Ranking nanobody variants against a Bacillales methyltransferase domain

The site on this methyltransferase domain-containing protein from Bacillales posed a problem of mixed chemistry. It presented nonpolar side chains, glycines that offered only backbone, and charges of both signs, all to be matched by a single 119-residue nanobody. Every structure and every effect on binding described here was computed, not measured.

Target sequence: MTTTNWQRQDVTQHYLEQVRGGIPFGVEQVKMTLQLINHFTPNPKRVMDLGCGNGFLAEILLKAYPEASALLIDHSEPMIQVAREYMSDYSNRCEIIQGDFSHSILKYVEPNSIDCIVSGFAIHHLTHEKKKALYREIHDVLVDGGIFINIEHTASATPAIEKLHDELFIDHLAFHNKRDRAAVATEYYNRPDKEDNILERVDIQVNWLREIGFQHSDCYFKWMELAVFGGVK

Starting nanobody: ELQLVESGGGLVQAGGSLTVSCAASGDRFRLLKVGWSRQAPGKERELVAEIEMDGTINYADTVKGRFTISRDNAKNTLYLQMNSLKPEDTAMYYCAAEELYFNIPLLHWGQGTQVTVSG

Backbone model:
């Protein structure tokens, strides 16, 4: 089986360096995701991206795993339109559905049918009860030995730590984009999407995964409020 | 890497017209939410016009009917056609584009082009 350029570490690093401009340690978070899949659920055949946005994370997975197909779900019709164009080179390997995972994903996918489920910065819009319900359904949908990985914005333990997170994030954005820090700070604090966030601490969410029955559940990467966590069925 | 460079600013008489342009580098420009904002001396930067990812166009009330935003995806260029200009339109005009990484927006700005309306 021929390994694609996206599976080699040096090519993956080069492609992903663009993500640093928007997300502190974004490259490391994606590399951690691929390392987890390669270790626990190697060569996945069917992957799912919950809250897929424009398809960025799904594209990375399809490049890394040339035999995989992907199911992409997002509730936003404008985002679904963007994703269809963004993923056009993968149209025979990916299915893109407008769907609302805040209620149930079982109407889109059968139990025990997905090797790998990922989500990137989408689940934190759900209430805590809906997060737990979704994690239970994710467990149901995965095959035995399948993996769930959440690349996510999580809660700081205190307002003082939250303030430091914000300041460090602003520093990162200003530096990597060569912009005036005061201007970046104003934009950062005025993001309208920040009011829709319902964040929970990563340690609490990992405990929910353990209670549901995920194995090897942990926080695999953390920088301030940014985390990669999940588990194996 | 996305970079935005504005051009076409200058001095124009009240009642006149001017088009400013924004050249974008990078692929997938047509997939981005893009727009124009302006900042007059001593004022906050304000949105002038934008094109959403789905193609929906929005204008600030102060420019409706006078300004037209358009995008040429073949040239990776965003335009703002400004007609019936008023002294109040004097400002630095900035091009903006919104890129998404894992559903996280990153807002990119150009350096700006000055528009000055005299009379």

Residues are numbered sequentially along each chain, not by an antibody scheme. In the starting model, the binder's CDR3 lay against a hydrophobic group of target residues that included V19, I23, V30, F56, L57 and F121. CDR1 met the target's E59, E85 and Y86, CDR2 met its P78, M79 and V82, and the framework approached its R179 and E187. Each design made one change to the template, meaning the best variant up to that point.

1. F102N left the binder likely looser than the template. The binder's F102, in CDR3, had nestled among the target's V19, I23, V30, F56, L57, G120 and F121. The asparagine variant could not be placed reliably, so there were no new contacts to read. I inferred that a small amide, which needs hydrogen-bond partners once it leaves water, was a poor replacement for a ring in such oily surroundings. The starting design remained the template.

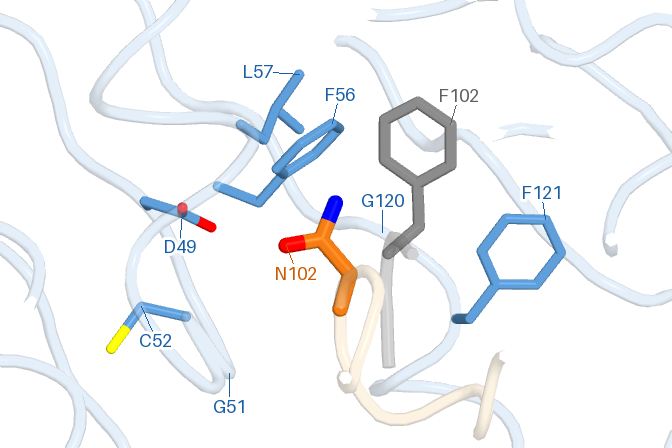
F102N near target residues F56, L57, G120 and F121, with the old side chain in gray, the new one in orange and the target's residues in blue. Only one of the repeated predictions is pictured each time, with dashes for its possible hydrogen bonds; a bond that most other predictions lack is treated as absent in the text.

2. Under F102H, the interface was predicted to become much weaker. Histidine kept a flat aromatic ring at binder position 102, but one with polar nitrogens, and again the model gave no trustworthy arrangement. Ring shape alone apparently could not replace phenylalanine's hydrophobic surface. With no contacts to inspect, I could not say why histidine cost more than asparagine. The change was dropped.

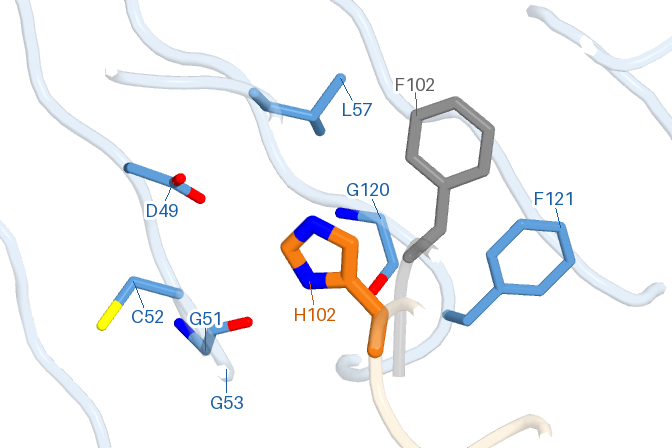
F102H with target residues D49, G51, L57, G120 and F121.

3. When Y101L was made, predicted binding went up. The binder's Y101, also in CDR3, had rested against the target's Q18, V19, I23 and F56, whereas leucine lay against V19, G22 and I23. Next door, the binder's F102 lost touch with the target's G120. A compact aliphatic side chain may have fitted this largely nonpolar surface more easily than a bulky phenol, although the contacts alone did not show why. This design became the template.

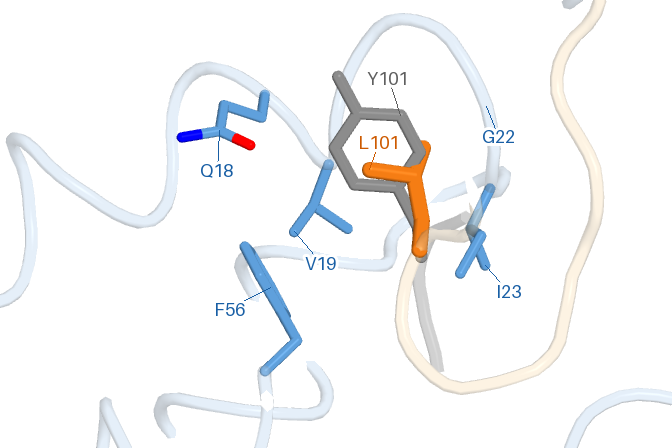
Y101L among target residues Q18, V19, G22, I23 and F56.

4. With L106I, the modelled association seemed to deteriorate sharply. The binder's L106, further along CDR3, had covered G21 and G22 in a target helix, but isoleucine reached only G22. The binder's L101 also traded the target's G22 for F56. Glycines leave a helix's backbone open to close approach, and I suspected that branching nearer its own main chain kept isoleucine from covering that patch. The template kept L106.

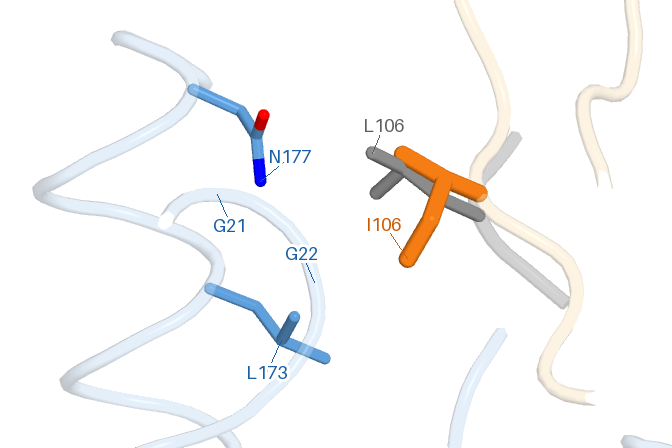
L106I beside target residues G21, G22, L173 and N177.

5. My read on the prediction for L107D was probably a large loss in affinity. The binder's L107, in CDR3, had leaned on the target's helical E187, and aspartate put a negative charge next to that carboxylate. Elsewhere, the binder's R45 came near the like-charged target R179, its R28 lost a hydrogen bond to the backbone of target Y86, and its N103 slipped off target F121. New contacts from binder L101 to target F56 and from binder F102 to target I151 evidently did not compensate. Charge repulsion was the simplest explanation, and the change was discarded.

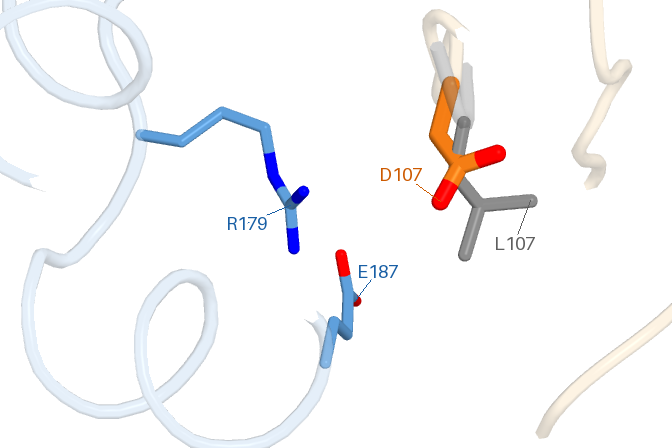
L107D with target residues R179 and E187.

6. P105K gave what was computed to be a poorer binder than the template. The binder's P105, in CDR3, had sat against R191 in a target loop, while lysine found no lasting partner. The binder's L100 and F102 picked up the target's N54 and I151, respectively, and its L101 left the target's G22. Proline restricts the backbone, so replacing it may have loosened the loop, besides offering a positive charge to an arginine. P105 stayed.

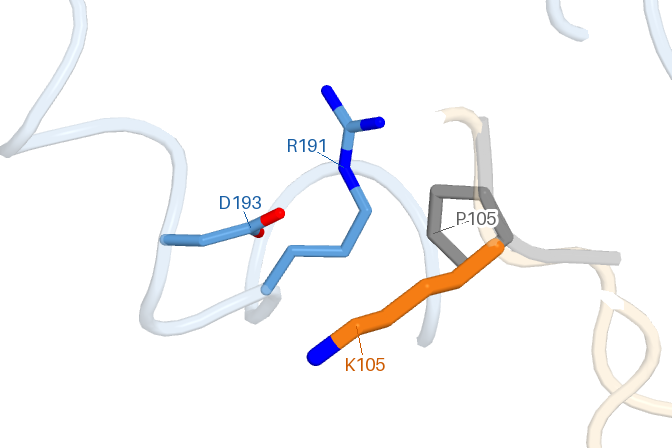
P105K near target residues R191 and D193.

7. E99Q made the binder likely tighter than the template, by the computed ranking. The binder's E99, in CDR3, had made no consistent contact with the target, and glutamine only grazed the target's helical Q18. The binder's L101 meanwhile shifted from target G22 to F56, but that shift had also occurred in designs that fared badly. So light a contact hardly explained the gain. Removing a charge near the interface may have lowered the cost of shedding water. The template now carried E99Q+Y101L.

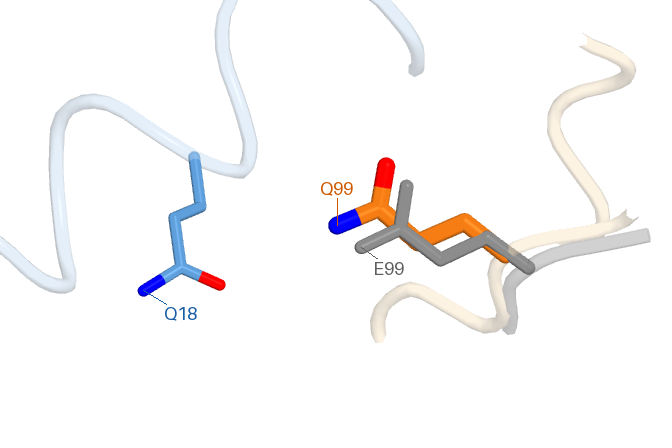
E99Q beside target residue Q18.

8. Under L107K, the predicted interface became neither stronger nor weaker. Where the binder's leucine had lain against the target's E187, lysine just brushed E187 and R179 and formed no salt bridge. Any attraction to the glutamate may have been offset by the nearby arginine. Taken with L107D, this suggested that the position objected to negative charge more than it required leucine. The template was unchanged.

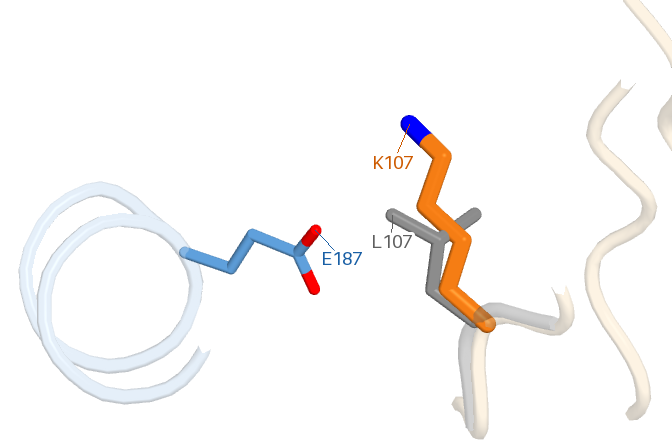
L107K next to target residue E187.

9. When L106N was made, computed binding went down. The binder's asparagine kept contact with the target's G22 and formed a hydrogen bond to its N177, but gave up the G21 contact that leucine had made. In CDR2, the binder's M53 also lost the target's M79. The new hydrogen bond apparently did not repay the lost nonpolar cover, though it may have made this a milder setback than L106I. Leucine was retained.

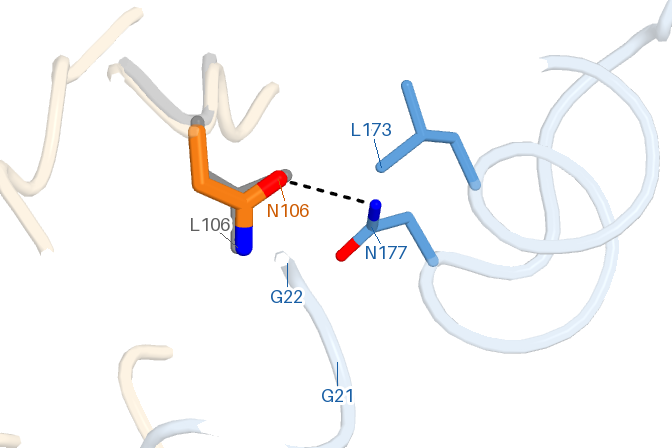
L106N with target residues G21, G22, L173 and N177.

10. With L106A, the association seemed to deteriorate greatly in the model. The binder's alanine only skimmed the target's G21 and G22, both of which leucine had covered. Binder M53 came away from target V82, and binder L107 from target E187. A methyl group was presumably too short for the job. Asparagine, the least damaging replacement here, branches at the same carbon as leucine, which hinted that reach and shape mattered as well as hydrophobicity. The change was not kept.

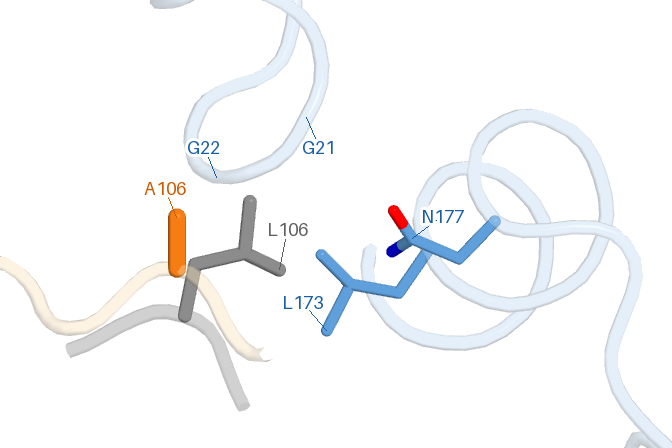
L106A near target residues G21, G22, L173 and N177.

11. I read F102M as a probable gain in predicted affinity. Like the binder's phenylalanine, methionine touched the target's V30, F56, L57 and F121. It let go of V19, I23 and G120 but reached I151, on a target strand. Unlike asparagine and histidine, it kept the position nonpolar, and its flexible, unbranched chain may have adapted to the pocket better than a rigid ring. The template became E99Q+Y101L+F102M.

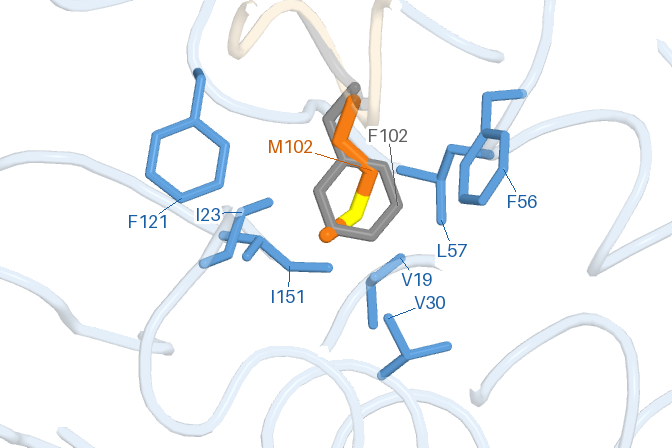
F102M among target residues V19, I23, V30, F56, L57, F121 and I151.

12. M102I gave a binder expected to be on par with the template. Isoleucine kept the target's F56, L57 and F121, and exchanged its V30 and I151 for V19, I23 and G120. In CDR1, binder R28 lost its hydrogen bond to the backbone of target Y86, and binder R30 its packing against target E85, while the framework's R45 drew away from target R179. The pocket seemed to accept differently shaped side chains, provided they were hydrophobic. With nothing gained, M102 stayed.

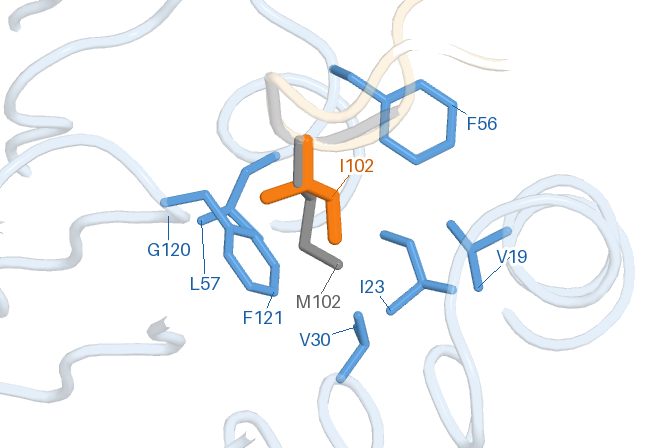
M102I among target residues V19, I23, V30, F56, L57, G120 and F121.

13. L101Y left the binder likely looser than the template in the prediction. By now the binder's L101 lay against the target's Q18 and F56, and the restored tyrosine touched Q18 and V19 instead. Losing F56 could not be the whole story, since leucine had first outranked tyrosine without that contact. The same preference in two backgrounds pointed more toward leucine's smaller, wholly nonpolar side chain than toward any one partner. L101 was kept.

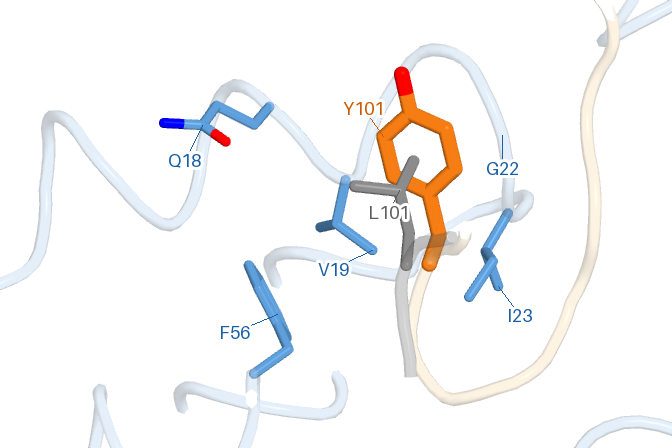
L101Y with target residues Q18, V19, G22, I23 and F56.

14. Under L100Q, the modelled interface was about as strong as before. The binder's L100, in CDR3, had touched the target's M79 and made a backbone hydrogen bond to its N54. Glutamine lost the former and kept the latter, while the binder's R45 no longer sat close to the target's R179. I inferred that the main chain mattered more than the side chain here, though eased repulsion could have masked a small loss. The template kept L100.

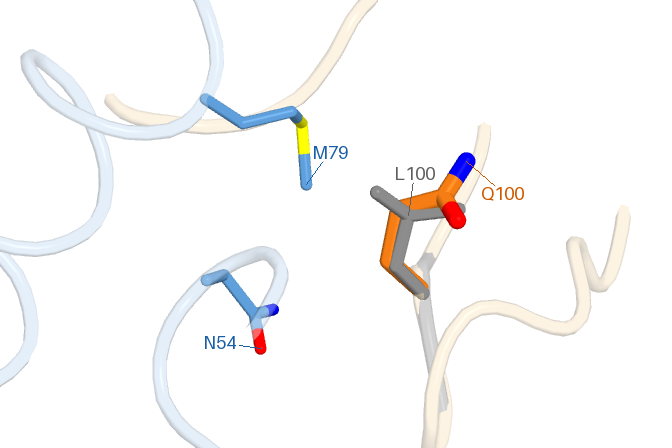
L100Q beside target residues N54 and M79.

The best design overall was E99Q+Y101L+F102M, which was predicted to bind far better than the start and had a confidently modelled interface.

Final nanobody: ELQLVESGGGLVQAGGSLTVSCAASGDRFRLLKVGWSRQAPGKERELVAEIEMDGTINYADTVKGRFTISRDNAKNTLYLQMNSLKPEDTAMYYCAAEQLLMNIPLLHWGQGTQVTVSG

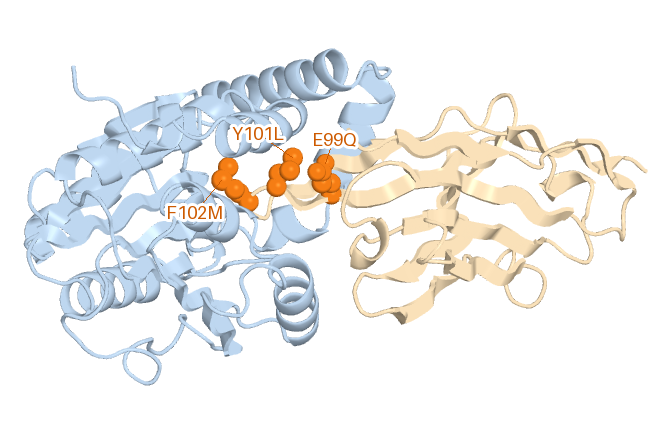
The whole final complex, with the target in pale blue, the binder in pale orange and the side chains changed by E99Q+Y101L+F102M as orange spheres.

The predictions favored a binder anchored through CDR3. Its position 102 needed a hydrophobic side chain against the target's F56, L57 and F121, with methionine and isoleucine doing about equally well. Leucine was preferred at binder position 101, and at 106, where it covered the target's G21 and G22. Proline suited position 105, against target R191, and neutral glutamine suited 99, where it formed a hydrogen bond to target Q18 in the final model. Binder positions 100 and 107 were more forgiving, accepting glutamine and lysine respectively.

The final model also held salt bridges from binder R28 and R30 to target E59 and E85, and hydrogen bonds from binder N103 to the backbone of target G51 and G120, although no design tested those positions. In the binder, the predictions argued against polar side chains at 102, tyrosine at 101, lysine at 105, acidic residues at 99 and especially 107, and short, polar or beta-branched replacements for L106.